Fitting a minibinder to a mixed surface on a DUF6398 protein

A surface that mixes oily and charged side chains asks two things of a binder. Aromatic and aliphatic groups need close-fitting partners that shield them from water, while nearby charges need to stay wet or find a polar counterpart. Our target, a DUF6398 domain-containing protein from Bacteroides, poses this problem to a 68-residue minibinder.

The target sequence, possibly one domain of the protein, is: MDKKQELKLREQKLIDFVSSFCKQKLNDEYEQLCIKMIRKLCRKRNCPFERGNLEIWAASIIYTIGNMNFLFDKSFEPYIHSREIHDFFGTKSSTIGAKSRVIRDLLNLAPYFDKDFSTSRMSVQNPYNKLVEVDGFLLNIESLPEEYQQMVKEARNRGEDIAFTTNK

The starting binder is: MTPREVVSYAQDILVEIQARNPEVPGRELLRELLREVPEFMPDPNEPKSPEAVREFVEDFARRRGMRV

Structure prediction before any mutation:
């Protein structure tokens, strides 16, 4: 079996691990986001899960998606405590955090709303993007006239990153 | 502060700092700050104090040579 075929088998096993967790503890939306991330990582030349424990990688992928979508915040839906991931896969939190950093760096994940890895709830209630840039200055969207607030909302629904100018 | 509250408050502090450093592009500054939040909160179930969040953002700004 060549190296590409071996990696594809590891990818499928990793998908099976995240699917098992998401079906038992989360939902279909989280499952699909995790699978999407796995497939994107697998296409990288330096795919991180070519080696190492696939259960640790599965935990790290779920953790990464969870952090991006406030999974571990009691005030946001859905909610789980992060220990549910550690307990399910028999892993330690420090190991998961380190691998999560590797994943974020490889995928160059946006520090704000990233439509490719956001739940539907994040699309509506995105706390990462309460600011907009106007003529180089960061402003709270809620401080803008309602006309501009609507413009920002519509642009973000299209997946755009918004900056405005008032030069004139 | 919960993770949602941290993200919100960190952004408020960044606005204060960026106003004192108008030559620094706000969009890239915000993008970079939010990329560091996971390292600031390695255990999302352990809350952070408002003081810790302010120190985090101020340190971020100082590392970039900004007036705090």
């Amino acid at each position: 079996m060549d190296k590409k075929q071996e990696l594809k088998l590891r990818e499928q096993k990793l998908i099976d691990f995240v699917s098992s967790f998401c079906k038992q503890k989360l939902n279909d939306e989280y499952e699909q986001l995790c699978i999407k991330m796995i497939r994107k990582l697998c296409r990288k030349r330096n795919c991180p899960f070519e080696r190492g424990n696939l259960e640790i990688w599965a935990a790290s992928i779920i953790y990464t998606i969870g952090n991006m979508n406030f999974l571990f915040d009691k005030s946001f839906e859905p909610y789980i405590h992060s220990r549910e991931i550690h307990d399910f896969f028999g892993t330690k939190s420090s190991t998961i955090g380190a691998k999560s950093r590797v994943i974020r760096d490889l995928l160059n994940l946006a520090p704000y709303f990233d439509k490719d890895f956001s739940t539907s709830r994040m699309s509506v209630q995105n706390p990462y993007n309460k600011l907009v840039e106007v003529d180089g200055f960061l402003l709270n969207i809620e401080s803008l006239p309602e006309e501009y607030q609507q413009m920002v909302k519509e642009a973000r629904n299209r997946g755009e990153d918004i900056a405005f100018t008032t030069n004139k | 502060m919960t993770p949602r509250e941290v993200v919100s408050y960190a952004q408020d502090i960044l606005v204060e700092i960026q106003a004192r450093n108008p030559e620094v592009p706000g969009r890239e500054l915000l993008r970079e700050l939010l990329r560091e939040v996971p390292e600031f909160m390695p255990d999302p179930n352990e809350p952070k104090s408002p003081e810790a969040v302010r120190e985090f953002v101020e340190d971020f700004a100082r590392r970039r040579g900004m007036r705090v």

All structures and binding effects here come from computation, and none has been measured. Each step makes one or two swaps in the binder and is compared with the parent sequence, the best design up to that point.

1. Q: What does R31→L do in the binder's second helix? A: It is predicted to be damaging. R31 forms a salt bridge with target D161, and with leucine there the calculation finds no reliable binding arrangement. Leucine cannot pair with a carboxylate, so the missing charge is the likely cause. The parent sequence stays.

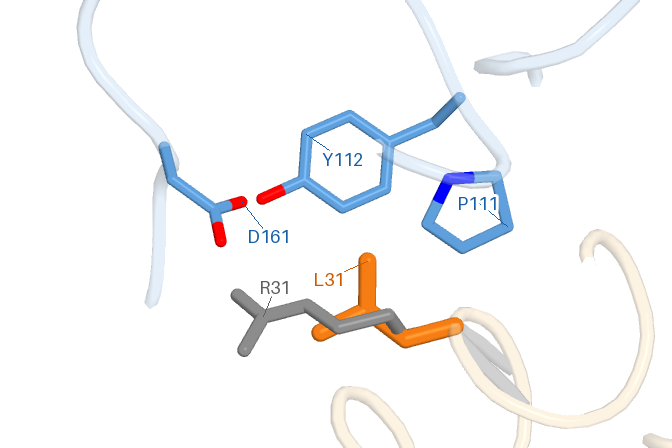
R31→L overlaid on the earlier pose near target P111, Y112 and D161, with the old side chain gray, the new one orange and target residues blue. Throughout, dashed lines are the polar contacts of just the one model drawn; only those that persist from model to model count as bonds in the text.

2. Q: How does Q11→D + L30→I fare, with one swap in each of the first two helices? A: The calculation disfavors it. Binder Q11 hydrogen-bonds to the backbone of target P127 and lies against K130 and L131, while binder L30 touches target L131 and L138. The variant cannot be placed with confidence. Aspartate's shorter reach or isoleucine's different branching could be responsible, and neither is kept.

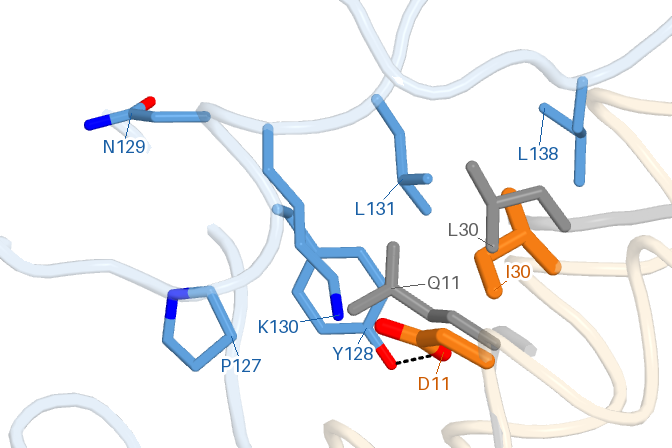
Q11→D + L30→I with target P127, Y128, K130, L131 and L138.

3. Q: What about L34→I + E39→R, farther along the second helix? A: The predicted effect is negative, and the pair is dropped. Binder L34 nestles against target P111, Y112 and Y128, and binder E39 pairs with target R101 and R104. No dependable pose emerges after the swaps. An arginine facing arginines is a plausible problem, though the reshaped side chain at 34 may contribute.

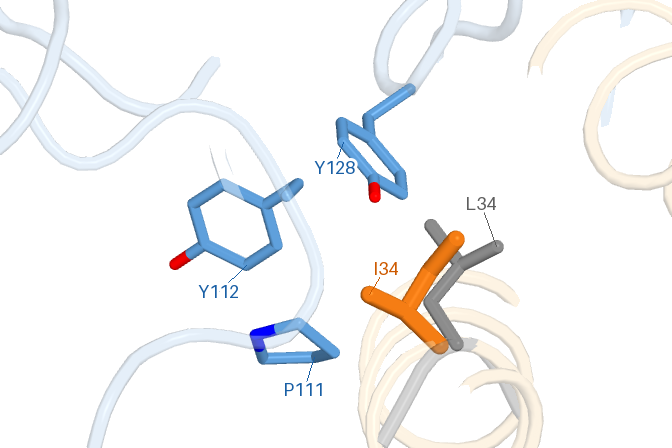
L34→I overlaid on the earlier pose near target P111, Y112 and Y128.

4. Q: What happens when loop prolines become arginines in P25→R + P42→R? A: The predicted effect is strongly positive, giving a new parent sequence. Binder P25 only grazes target E133, whereas R25 forms a salt bridge with it. Position 42 keeps its backbone hydrogen bond to target Y63, while binder E39 and N45 lose some polar contacts. The new charge pair may help, as may freer loops, but the swaps cannot be credited separately.

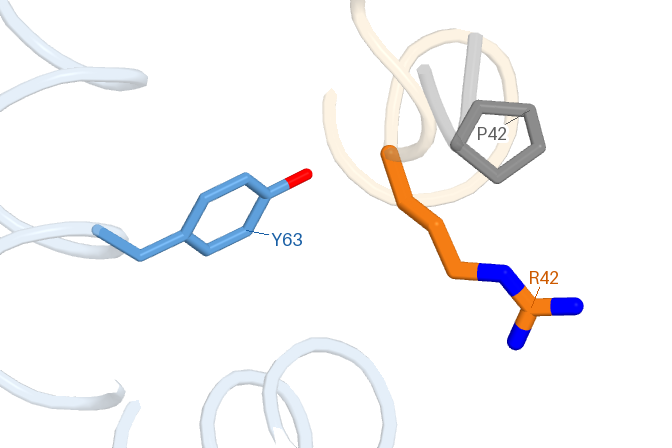
P42→R beside target Y63.

5. Q: How does the first helix take R4→Y? A: This swap is predicted to be advantageous and is carried forward. Tyrosine gives up arginine's hydrogen bonds to target S75 and its packing against D73, but holds the backbone bond to D73. It still lies against target F70, F76 and P127 and adds Q125. A flat ring probably suits these aromatic and proline surfaces better than a flexible, charged chain.

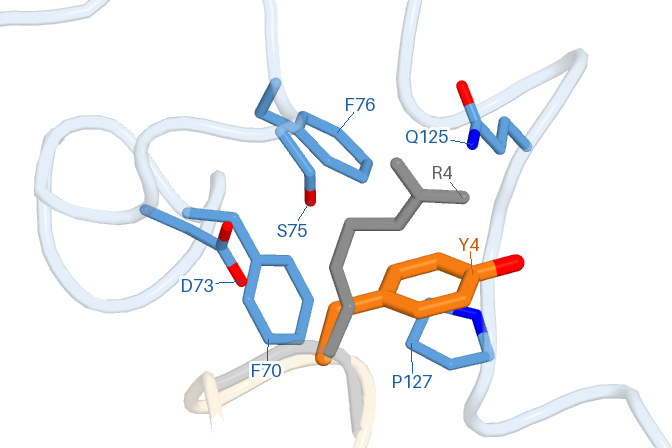
R4→Y among target F70, D73, S75, F76, Q125 and P127.

6. Q: What follows from G26→L, at the start of the second helix? A: The calculation disfavors it, so glycine stays. The backbone of binder G26 hydrogen-bonds to target E133 and G136. Leucine loses those bonds and instead touches target L138, which binder L14 no longer contacts. Having no side chain may be what lets this position approach the target so closely.

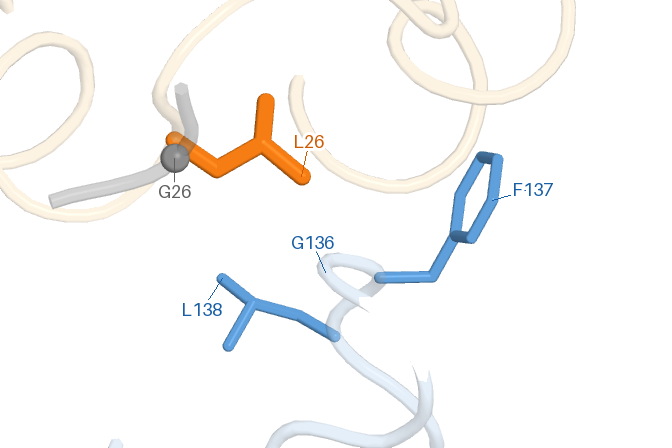
G26→L with target G136, F137 and L138, the old binder overlaid on the new pose.

7. Q: How do the helices respond to V7→P + L34→T? A: The pair is predicted to be highly damaging and is discarded. Binder V7 contacts target F70, P127 and Y128; proline keeps only Y128 and picks up F113. Threonine at 34 has no stable partner, where leucine covered target Y112 and Y128. Lost hydrophobic cover and a proline-strained helix are both possible explanations.

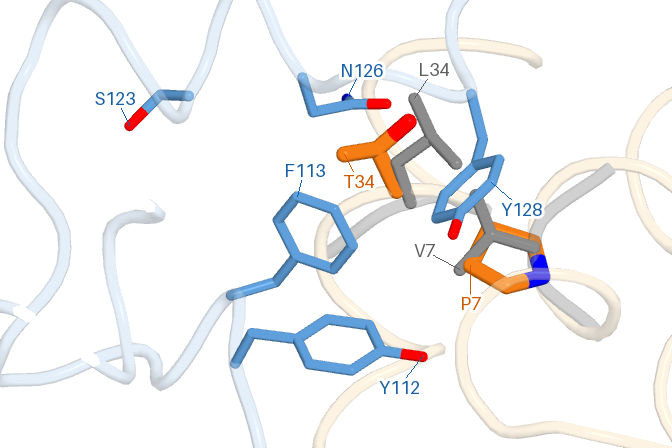
V7→P + L34→T near target Y112, F113 and Y128, the old binder overlaid on the new pose.

8. Q: What do the phenylalanines of Y4→F + V15→F do in the first helix? A: Their predicted effect is strongly negative, and the parent sequence stands. Binder Y4 sits among target F70, F76, Q125 and P127, and binder V15 rests on target L131. The variant has no trustworthy pose. Position 4 loses only a hydroxyl while 15 gains considerable bulk, so crowding is plausible but unproven.

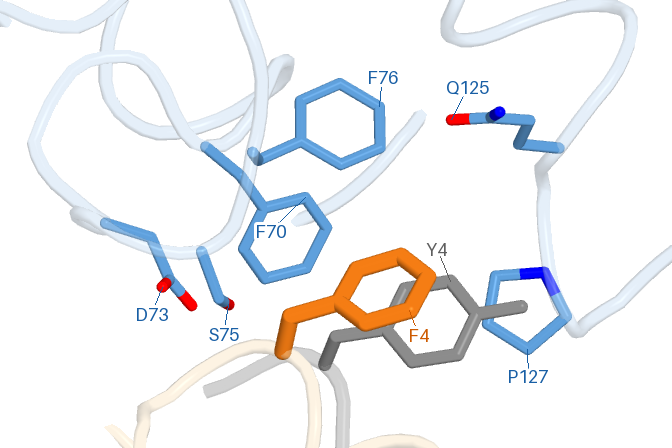
Y4→F with target F70, D73, F76, Q125 and P127.

9. Q: And V7→Q + P22→L, in the first helix and the following loop? A: This combination is disfavored by the calculation and is not kept. Leucine preserves proline's contact with target F137, but glutamine at 7 loses target F70 and P127, retaining Y128. The binder shifts, and its T2 and P3 let go of target D73 and F70, respectively. A polar amide may suit this greasy patch poorly, although the loop swap could also matter.

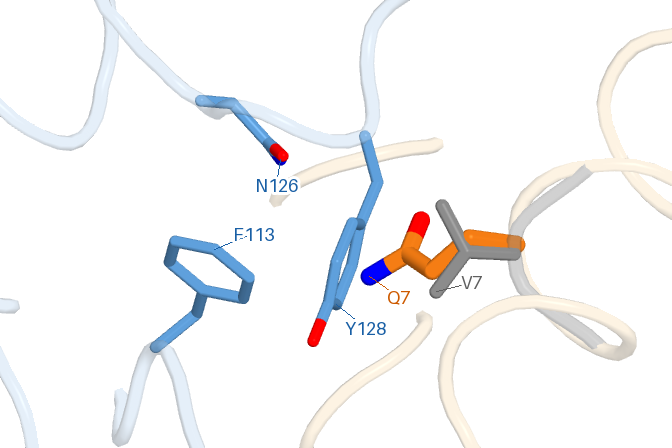
V7→Q near target F113, N126 and Y128, the old binder overlaid on the new pose.

10. Q: What does one extra carbon do in V7→I? A: It is predicted to be tolerated, with no clear gain, so valine remains. Isoleucine touches the same target residues, F70, P127 and Y128. Elsewhere, target Y112 trades binder L34 for P3 and M41. The site appears to accept either branched hydrophobic residue.

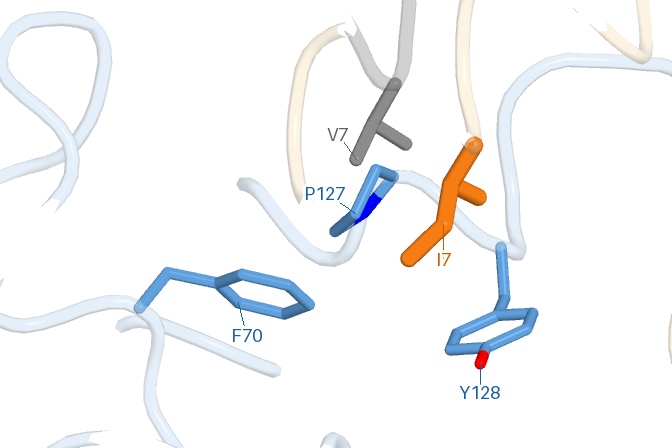
V7→I against target F70, P127 and Y128.

11. Q: Where does Y4→D + L30→Y lead? A: The predicted effect is negative, and both swaps are dropped. Aspartate at 4 hydrogen-bonds to target Y128, but loses F70, Q125 and P127 and sits near the like charge of D73. Tyrosine at 30 retains target L131 and L138 and adds a hydrogen bond to N129. Repulsion and poorer packing at 4 may outweigh the new bonds.

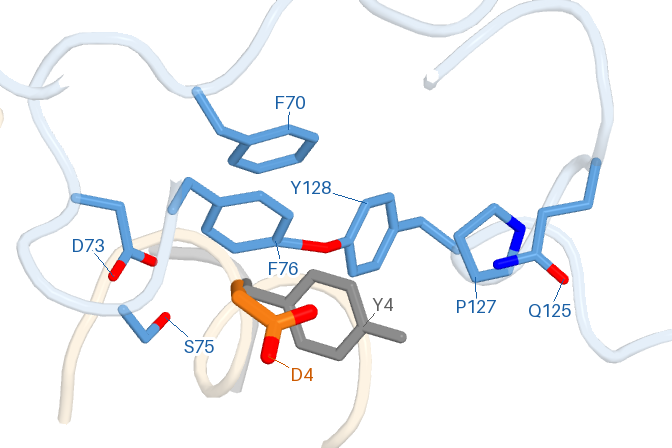
Y4→D with target F70, D73, F76, Q125, P127 and Y128.

12. Q: How does L14→R play out in the first helix? A: It is predicted to be damaging, so leucine is retained. Binder L14 lies against target L138, whereas arginine hydrogen-bonds to that residue's backbone. Binder S8 also loses its bond to target K130. A polar link seems to be a poor exchange for nonpolar contact here.

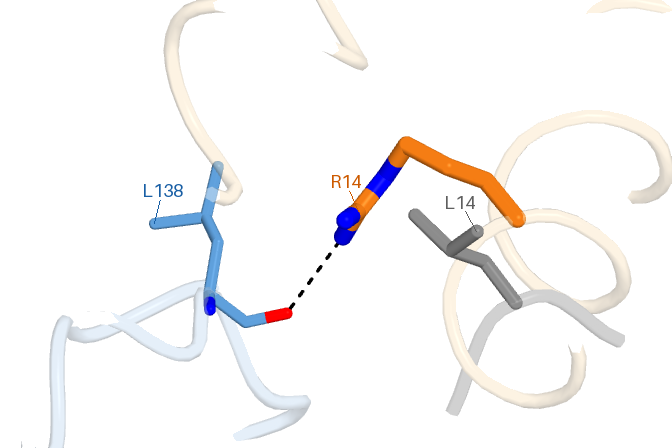
L14→R beside target L138.

13. Q: What comes of P22→K + R25→L in the loop between these helices? A: The calculation finds it about neutral, and the parent sequence is unchanged. Lysine loses proline's contact with target F137, and leucine gives up the salt bridge to target E133, only brushing G136. Binder V24 now packs against target G136 and F137, perhaps compensating. The salt bridge gained in step 4 thus looks dispensable, at least in this setting.

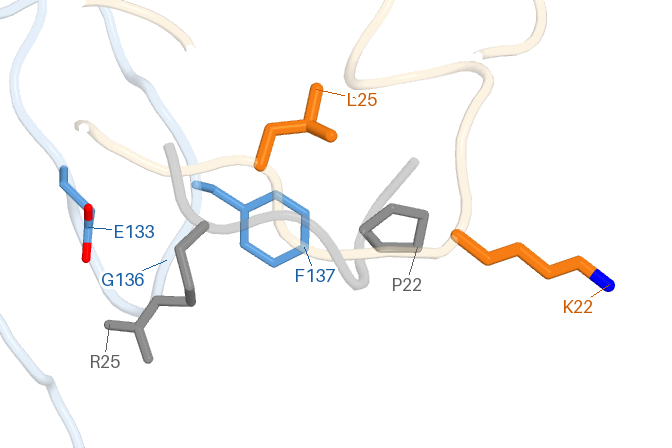
P22→K + R25→L near target E133, G136 and F137.

14. Q: What is the effect of E16→P + Q18→I, late in the first helix? A: The calculation strongly favors it, and it becomes the parent sequence. Position 16 has no stable target contact before or after. At 18, hydrogen bonds to the backbone of target G136 and L138 give way to packing against L138, with F137 contact retained. Binder Y4 also reaches target F113, M122 and the Q125 backbone. Better hydrophobic cover may explain the gain, but proline could contribute by reshaping the helix.

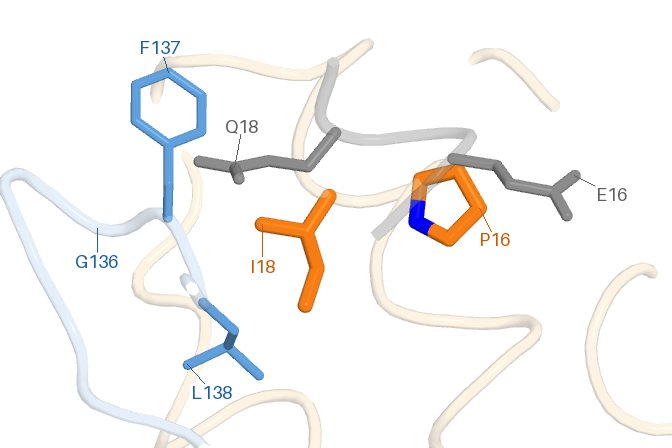
E16→P + Q18→I with target G136, F137 and L138.

15. Q: What happens with P38→I + P44→G, in the second helix and the loop beyond? A: The predicted effect is sharply negative, so both prolines stay. Isoleucine keeps target P111 and Y112 but loses R104, and glycine gives up proline's contact with target F72. The pose moves, separating binder Y4 from target M122 and P127. These prolines may supply backbone shape as well as contact surface.

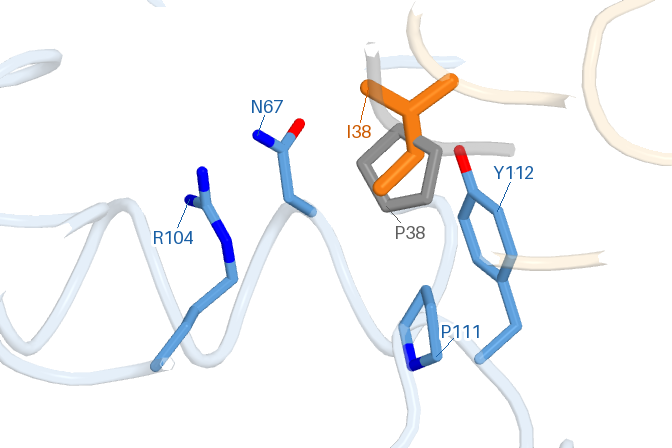
P38→I near target N67, R104, P111 and Y112.

16. Q: How does Y4→N + R27→D turn out? A: It is heavily disfavored by the calculation and is set aside. Binder Y4 had filled the patch around target F70, F76, F113 and M122, while binder R27 paired with target D161 and bonded through its backbone to E133. No convincing pose remains. Removing the ring and placing an acid among acids could each be costly.

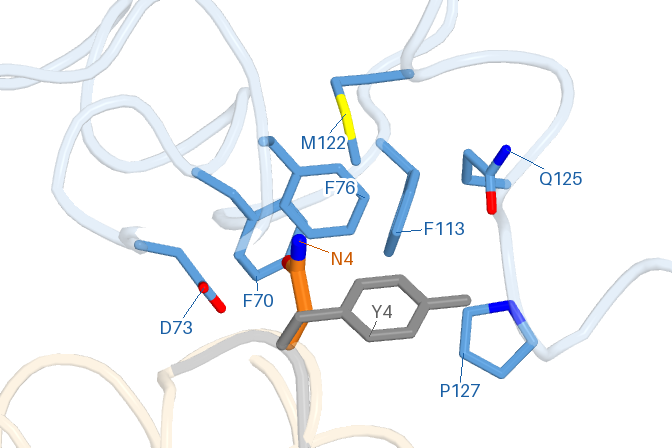
Y4→N overlaid on the earlier pose near target F70, F76, F113, M122 and P127.

17. Q: What does R27→Y do on its own, early in the second helix? A: It is predicted to be damaging, and arginine is kept. Tyrosine touches target L138 but forfeits the D161 salt bridge, the backbone bond to E133 and the packing on Y128 and E133. Together with step 16, this suggests that the acidic patch prefers a long, positive side chain.

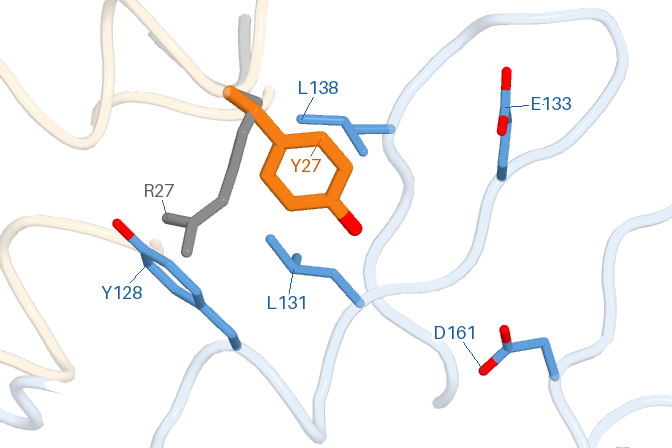
R27→Y with target Y128, L131, E133, L138 and D161.

18. Q: How does V24→L + R35→E fare, in the loop and second helix? A: The predicted effect is strongly negative, and neither swap survives. Leucine loses valine's faint contact with target G136. R35 only skims target N108, L109 and P111, whereas glutamate packs on P111 and forms a salt bridge with R104. However, the binder shifts, and its Q11 and V15 lose target Y128 and L138, respectively. The local contacts do not explain so large a penalty.

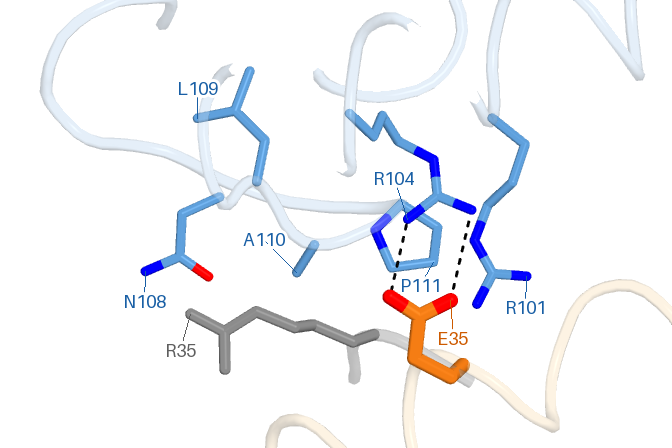
R35→E near target R101, R104, N108, L109 and P111.

19. Q: What does R42→H change in the loop after the second helix? A: The swap is predicted to be tolerated, without enough benefit to be adopted. Both side chains make only glancing contact with target Y63, and binder E39 gains a salt bridge to target R104. Arginine appears unnecessary at this peripheral position.

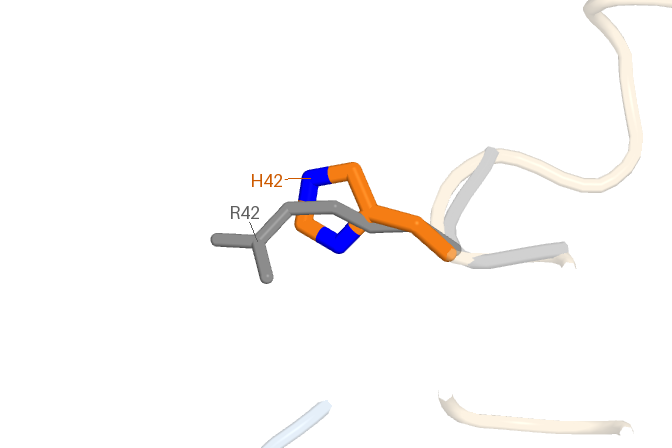
R42→H, with no target residue close enough to be drawn.

The best design comes from step 14 and carries R4→Y + E16→P + Q18→I + P25→R + P42→R. Its modelled interface is confident, and the calculation favors it over the start by a wide margin.

Its sequence is: MTPYEVVSYAQDILVPIIARNPEVRGRELLRELLREVPEFMRDPNEPKSPEAVREFVEDFARRRGMRV

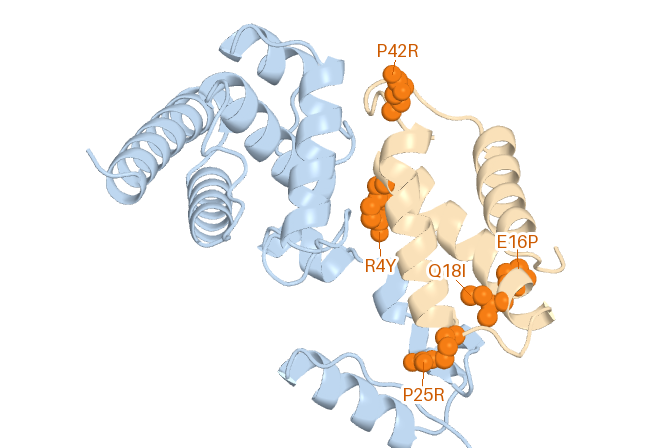
The final complex, with the target pale blue, the binder pale orange and side chains that differ from the start as orange spheres.

What does this target want from a binder? The predictions favor nonpolar cover in two main regions. Around target F70, F76, F113 and P127, that means tyrosine at binder position 4, with valine or isoleucine nearby at 7. Around target F137 and L138, the favored design uses V15, I18 and L30, although I18 was only tested alongside P16. Binder Q11 adds hydrogen bonds to the target backbone, and P38 and P44 cover target Y112 and F72.

The predictions also favor arginines at binder positions 27 and 31, facing target D161, and glycine at 26 for close backbone contact. The favored design keeps acids at binder positions 12 and 39, opposite target K130 and R101, while 25 and 42 appear more forgiving. The calculation argues against a bulky residue at 26, arginine at 14 and removing the charge at 27 or 31. Less certainly, since the evidence comes from paired swaps, it disfavors small polar residues at 4, proline or glutamine at 7, and placing like charges together. A new hydrogen bond or salt bridge does not by itself guarantee better predicted binding.